Engineer: The target is HisH, a subunit of imidazole glycerol phosphate synthase. The site spans a helix and the strands and loops around it, and the binder is a nanobody.

The target's sequence is: MVKALIVDYAAGNLFSIIKAFKYIGIDPIVSNNPKDWEKADLLVFPGQGNFSQAMLNLRNEEKDAIFRELLRKKPFLGICLGMQILFEESEEAPGVPGFGLFKGKVKKIPVNKIPHLGWNEVDLKRESTFFKNIPNRSFFYFVHSYYVDTKEDIIYGFTEYGIAFPSFIVKDNIIGVQFHPEKSSDKGVKFLSNVLEEIQKC

The starting nanobody is: QLQLVESGGGLVQAGGSLRLSCTASGSTKNGGWFRQGPGKEREFVAYIDDSGSITYYADSVKGRFTISRDNAKNTLYLQMNSLKSEDTAVYYCAASTWEDDNVYVWGKGTRVTVSS

This is the structural model for those sequences.
Amino acid sequence: MVKALIVDYAAGNLFSIIKAFKYIGIDPIVSNNPKDWEKADLLVFPGQGNFSQAMLNLRNEEKDAIFRELLRKKPFLGICLGMQILFEESEEAPGVPGFGLFKGKVKKIPVNKIPHLGWNEVDLKRESTFFKNIPNRSFFYFVHSYYVDTKEDIIYGFTEYGIAFPSFIVKDNIIGVQFHPEKSSDKGVKFLSNVLEEIQKC
Amino acid sequence: QLQLVESGGGLVQAGGSLRLSCTASGSTKNGGWFRQGPGKEREFVAYIDDSGSITYYADSVKGRFTISRDNAKNTLYLQMNSLKSEDTAVYYCAASTWEDDNVYVWGKGTRVTVSS
């Protein structure tokens, strides 16, 4: 059984992701203890709160070093904010560095109607087993005011809302999504199931 | 504007029990409890869904704590049994609304002290 661990960073919304895993039939681990993080098969960073608070809660010197090492080797799913903290910085939190795993910055969506709230398509530019049996341009739930601007060759899917922004990224052990699979009904559940199945194969 | 008020905290001997209440000023959807011990970060304790049928507990409290709700009274409860000194913390209630399930509202907390 895949040990999925939801990182409790004291500012995230854990409830929806707990409910989603229980619906799939997985009893997740919820922990703020880095020793528990090291034992997980999959780390899930639930993406609610703001960039500065998330980085503040993770920047405890012991946690920061451990989390950076785990990002290099553990399967990791970053949801919304959890995707954004992988980059160098954010306009949401000037002067607060992200983890900088990928080059790029998080920028405010350049439209009047913010946040981008509701159901929208994910347009896959590359095939991915994480979207197995999920049709291209399926609808997922979005709630965010900022997006990742990156030139890294890691973008698998885009979403249109005033601009085209990366909504699905993959690099090695890292999966990032701007949408909330835990709030995206059957397609969101299928995405999470596909992630767990891929981890189980390795 | 939703407001949450915790009550029921206090001083209790190890092995004892307390029941915390969280009264909301209106209807809530997802609900839960967090706690923050001395010198520690706030951590997840328990979750309950809108109907009360789905619950989930942190491993450290599983089997000892029970979350429940009374939607007619807009109240969440945390029954804490077999208390340990490690359970000493300020306990915070959190809930979302039907209008906005993307943001949680937090109470101001109630202190629980477990003495040896």

Analyst: Every structure and change in binding here is computed rather than measured. Numbering runs sequentially along each chain, not by an antibody scheme. Each mutant is compared with the parent, meaning the best design so far.

Engineer: What does N102W, in the binder's CDR3 loop, do?

Analyst: It scores far below the parent. N102 hydrogen-bonds to the target's Y141 and K183 and rests against V143. With tryptophan, the nanobody has no reliable placement, perhaps because the bulky ring cannot reproduce those polar contacts.

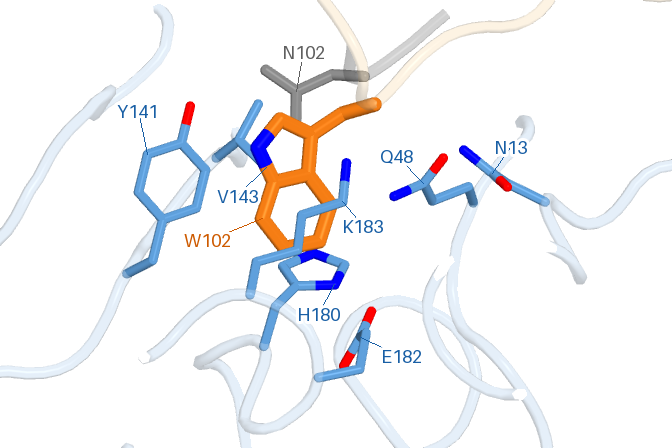
N102W is overlaid on the parent's pose, with the old side chain gray, the new one orange and target residues, including Y141, V143 and K183, blue. Here and below, any dashes link polar atoms that lie close in one sampled model; the text follows the consensus of the predictions, so the two can differ.

Engineer: And N102S?

Analyst: That mutant is far less likely to bind, by the model, and its position on the target is uncertain. Serine is polar but may be too short to reach asparagine's partners, so bulk alone cannot explain both results.

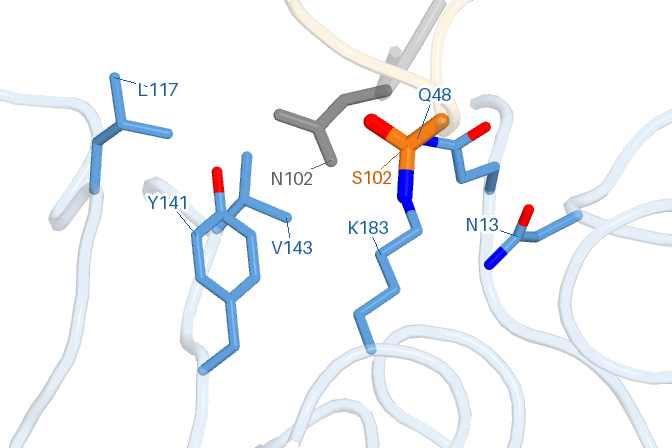
N102S is shown with target residues Y141, V143 and K183.

Engineer: How about Y47G, at the start of CDR2?

Analyst: It is expected to hurt badly. The binder's Y47 lies against F15 and K19 on the target helix. Glycine removes that side chain, probably leaving a gap, and no convincing complex emerges.

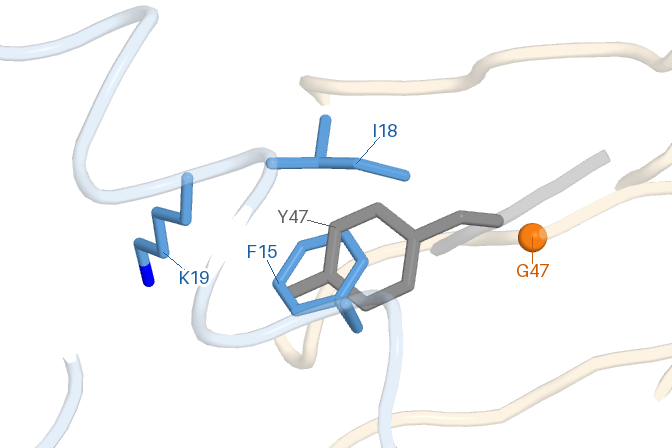
Y47G is shown beside target residues F15, I18 and K19.

Engineer: What about D49W, also in CDR2?

Analyst: This scores far below the parent. D49 only grazes the target's K19, so lost contacts explain little. Tryptophan may crowd the interface, but the mutant's placement is too uncertain to tell.

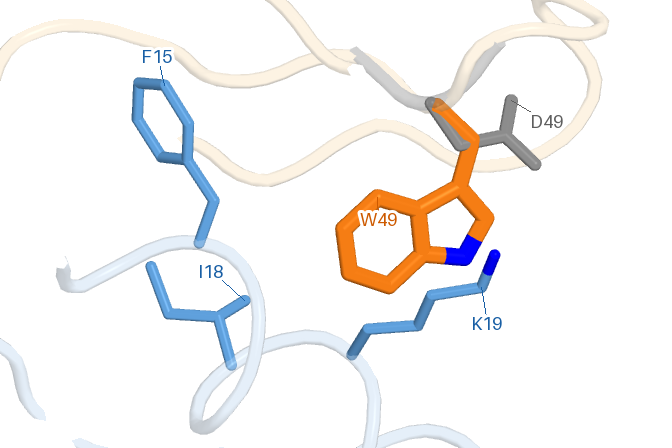
D49W is overlaid on the parent's pose near target residues F15, I18 and K19.

Engineer: And G32A, at the end of CDR1?

Analyst: By the model, it is far less likely to bind. G32 just brushes the target's F15, and the alanine mutant has no dependable pose. There may be no room for a methyl group, or the backbone may need glycine's flexibility. The starting design remains the parent.

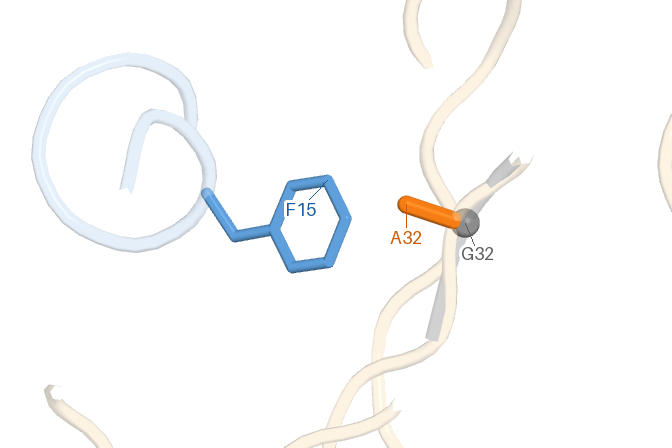
G32A is shown with the target's F15.

Engineer: What happens with Y56F, at the far end of CDR2?

Analyst: It scores above the parent and is carried forward. The ring keeps its contacts with the target's I18, P28 and V30, while losing K22 and the hydrogen bond to P28's backbone. The salt bridge from binder K62 to target D27 goes too. This largely nonpolar patch may simply prefer a ring without a hydroxyl.

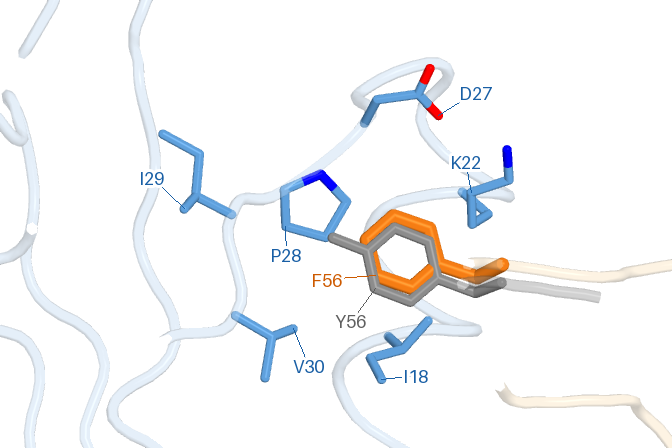
Y56F is shown among target residues I18, K22, D27, P28 and V30.

Engineer: How does N30D, in CDR1, fare?

Analyst: It is expected to help, and joins Y56F in the parent. Aspartate sits against the target's F15 as asparagine does, and adds a salt bridge to K19. The gain plausibly comes from adding a complementary charge with little change in shape.

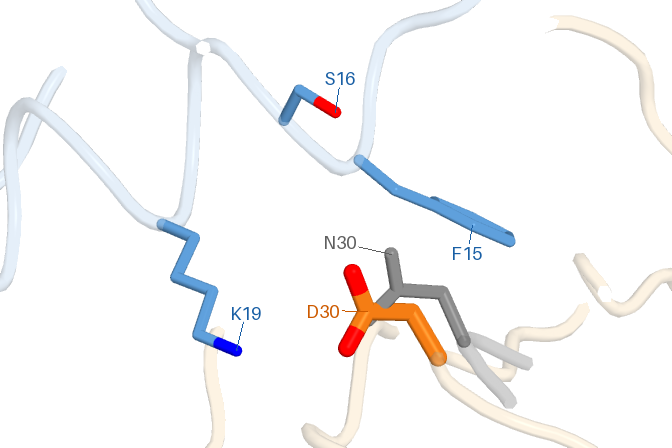
N30D is shown with target residues F15, S16 and K19.

Engineer: What does Y47I do?

Analyst: The mutant scores far below the parent. Isoleucine touches the target's F15 and I18, just as tyrosine does in this parent. Elsewhere, though, binder F34 loses contact with F15, and binder Y104 loses its hydrogen bond to F15's backbone. Tyrosine may help hold its neighbors in place around the helix.

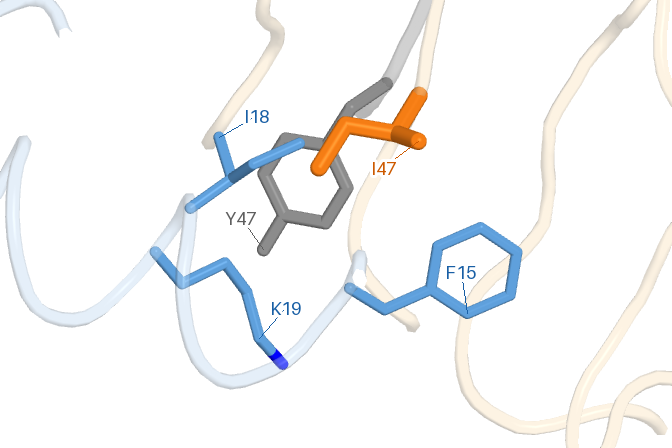
Y47I is shown beside target residues F15, I18 and K19.

Engineer: And S96L, in CDR3?

Analyst: It is more likely to bind, by the model, and becomes the parent. Serine hardly reaches the target's F15, whereas leucine presses against it. Binder N102 gains a backbone hydrogen bond to target N13, while binder D101 and Y104 lose their bonds to N13, and Y104 also loses one to F15's backbone. Covering the aromatic ring seems to outweigh those losses.

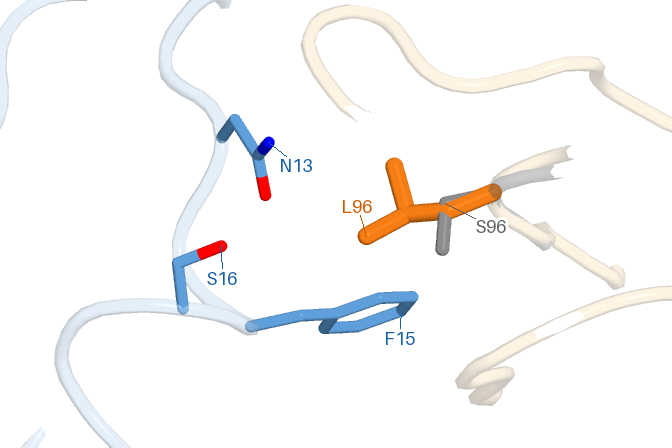
S96L is shown with target residues N13, F15 and S16.

Engineer: What about L96E at the same position?

Analyst: It scores about level with the parent, so leucine stays. Glutamate also lies against the target's F15. Binder Y104 regains its bond to that residue's backbone, and binder N102 loses its bond to N13. Reaching F15 may matter more here than being strictly hydrophobic.

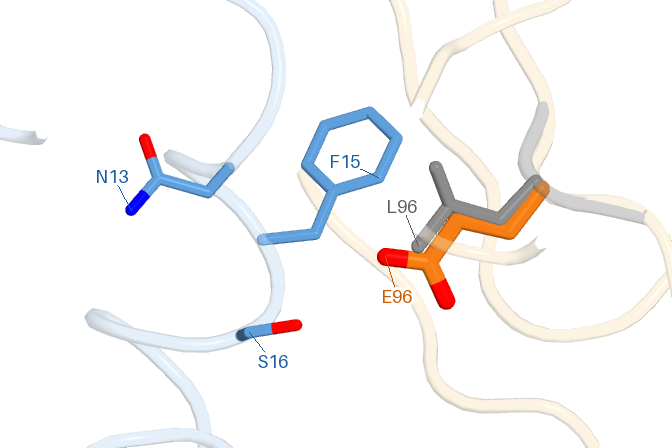
L96E is shown with target residues N13, F15 and S16.

Engineer: How does the reverse substitution F56Y fare in this parent?

Analyst: It is expected to hurt. Tyrosine restores the hydrogen bond to the target's P28 backbone but gives up a contact with D27, and binder D101 regains a backbone bond to target N13. The extra bonds may not repay the cost of stripping water from the hydroxyl.

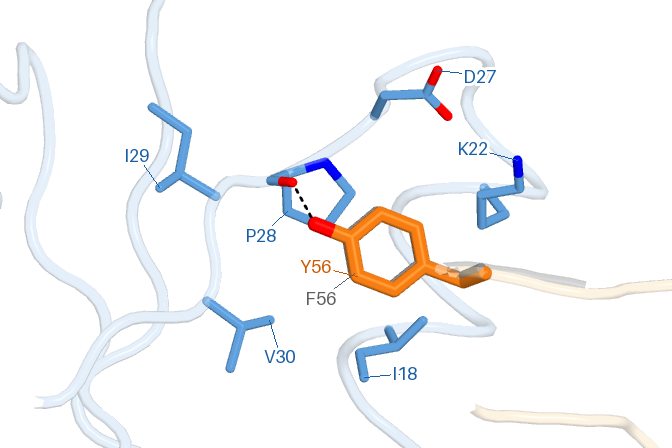
F56Y is shown among target residues I18, D27, P28 and V30.

Engineer: What does N102F do?

Analyst: The model makes it far less likely to bind. Phenylalanine touches the target's Q48, Y141, V143, H180 and K183, but asparagine's hydrogen bond to K183 and its backbone bond to N13 disappear. Broader contact apparently cannot replace them in this polar region.

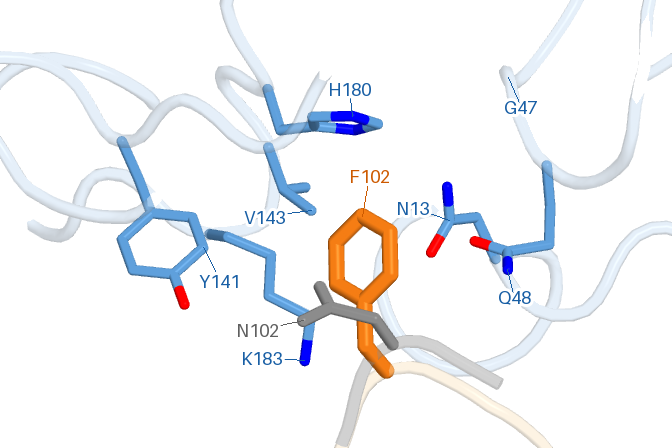
N102F is shown with target residues Q48, Y141, V143, H180 and K183.

Engineer: And N102Y?

Analyst: It scores below the parent. Tyrosine rests on the target's Q48, V143 and K183, without the hydrogen bond to K183. It keeps the backbone bond to N13, which may be why the drop is smaller than with phenylalanine.

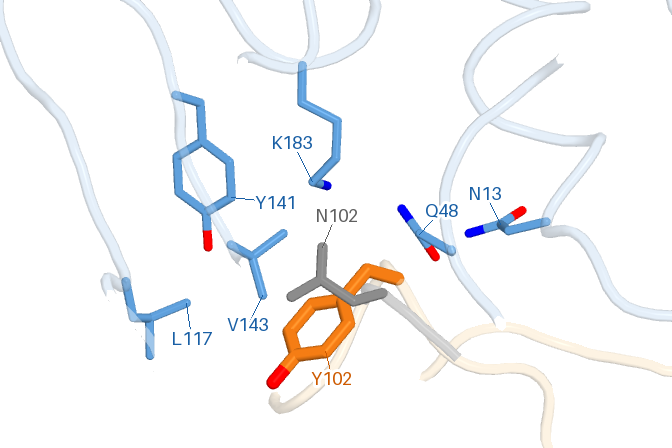
N102Y is shown with target residues N13, Q48, V143 and K183.

Engineer: How about D30L, back in CDR1?

Analyst: This substitution is expected to hurt greatly. D30 touches the target's F15 and pairs with K19, while the leucine mutant cannot be placed reliably. Lost charge is probably only part of the reason, since neutral asparagine supports a complex. Leucine's greasy, branched side chain may also fit poorly.

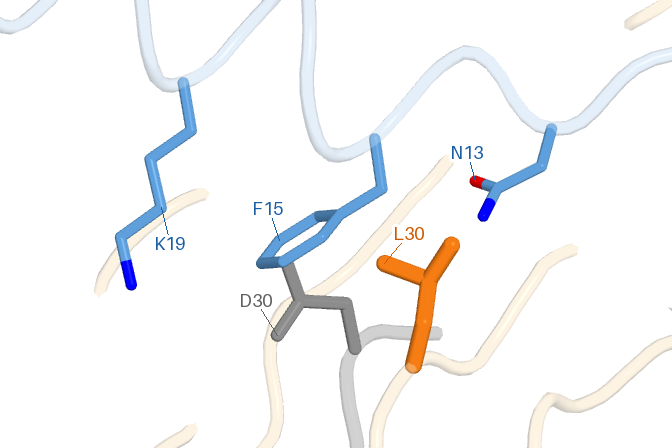
D30L is shown with target residues N13, F15 and K19.

Engineer: What happens with D101S, in CDR3?

Analyst: That mutant is less likely to bind, by the model. D101 holds the target's K183 through a salt bridge and a backbone hydrogen bond. Serine only skims N13, S16 and K183, suggesting that the charge helps anchor this loop.

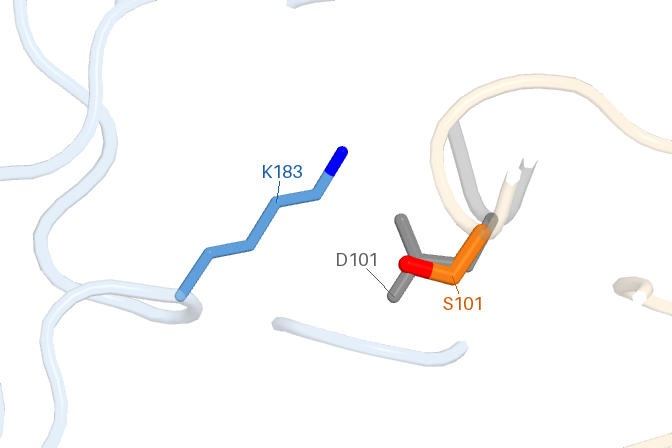
D101S is shown with the target's K183.

Engineer: Which design comes out best overall?

Analyst: The one carrying N30D, Y56F and S96L scores far above the start, and its interface is predicted with confidence.

Its sequence is: QLQLVESGGGLVQAGGSLRLSCTASGSTKDGGWFRQGPGKEREFVAYIDDSGSITFYADSVKGRFTISRDNAKNTLYLQMNSLKSEDTAVYYCAALTWEDDNVYVWGKGTRVTVSS

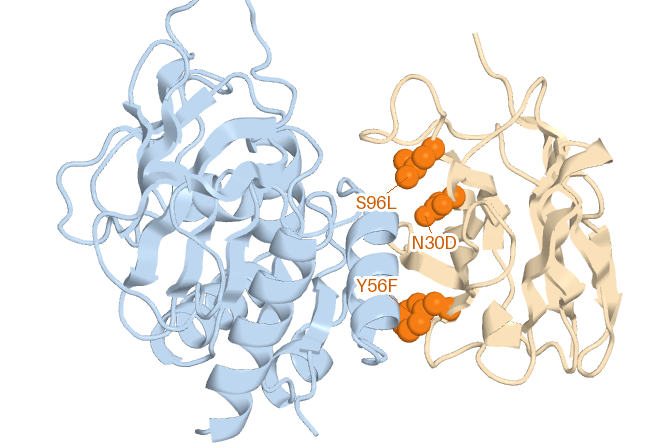
The final complex shows the target in pale blue and the binder in pale orange, with the side chains from N30D, Y56F and S96L as orange spheres.

Engineer: So what does this target want from a binder?

Analyst: The predictions favor surrounding the target's F15, here with binder D30, F34, Y47, L96 and Y104. Position 47 does best with tyrosine, and 96 with a side chain long enough to reach the ring. Alongside, binder F44 and F56 lay nonpolar rings over the target's I18 and V30.

They also favor acidic partners for the target's lysines: binder D30 for K19, D101 for K183 and, though untested by substitution, E41 for K63. At binder position 102, hydrogen-bonding asparagine scores above serine and every aromatic tried.

The binder changes to avoid, by the model, are added bulk at 32 or 49, loss of the ring at 47, a hydroxyl on the ring at 56, and removal of the acids at 30 or 101.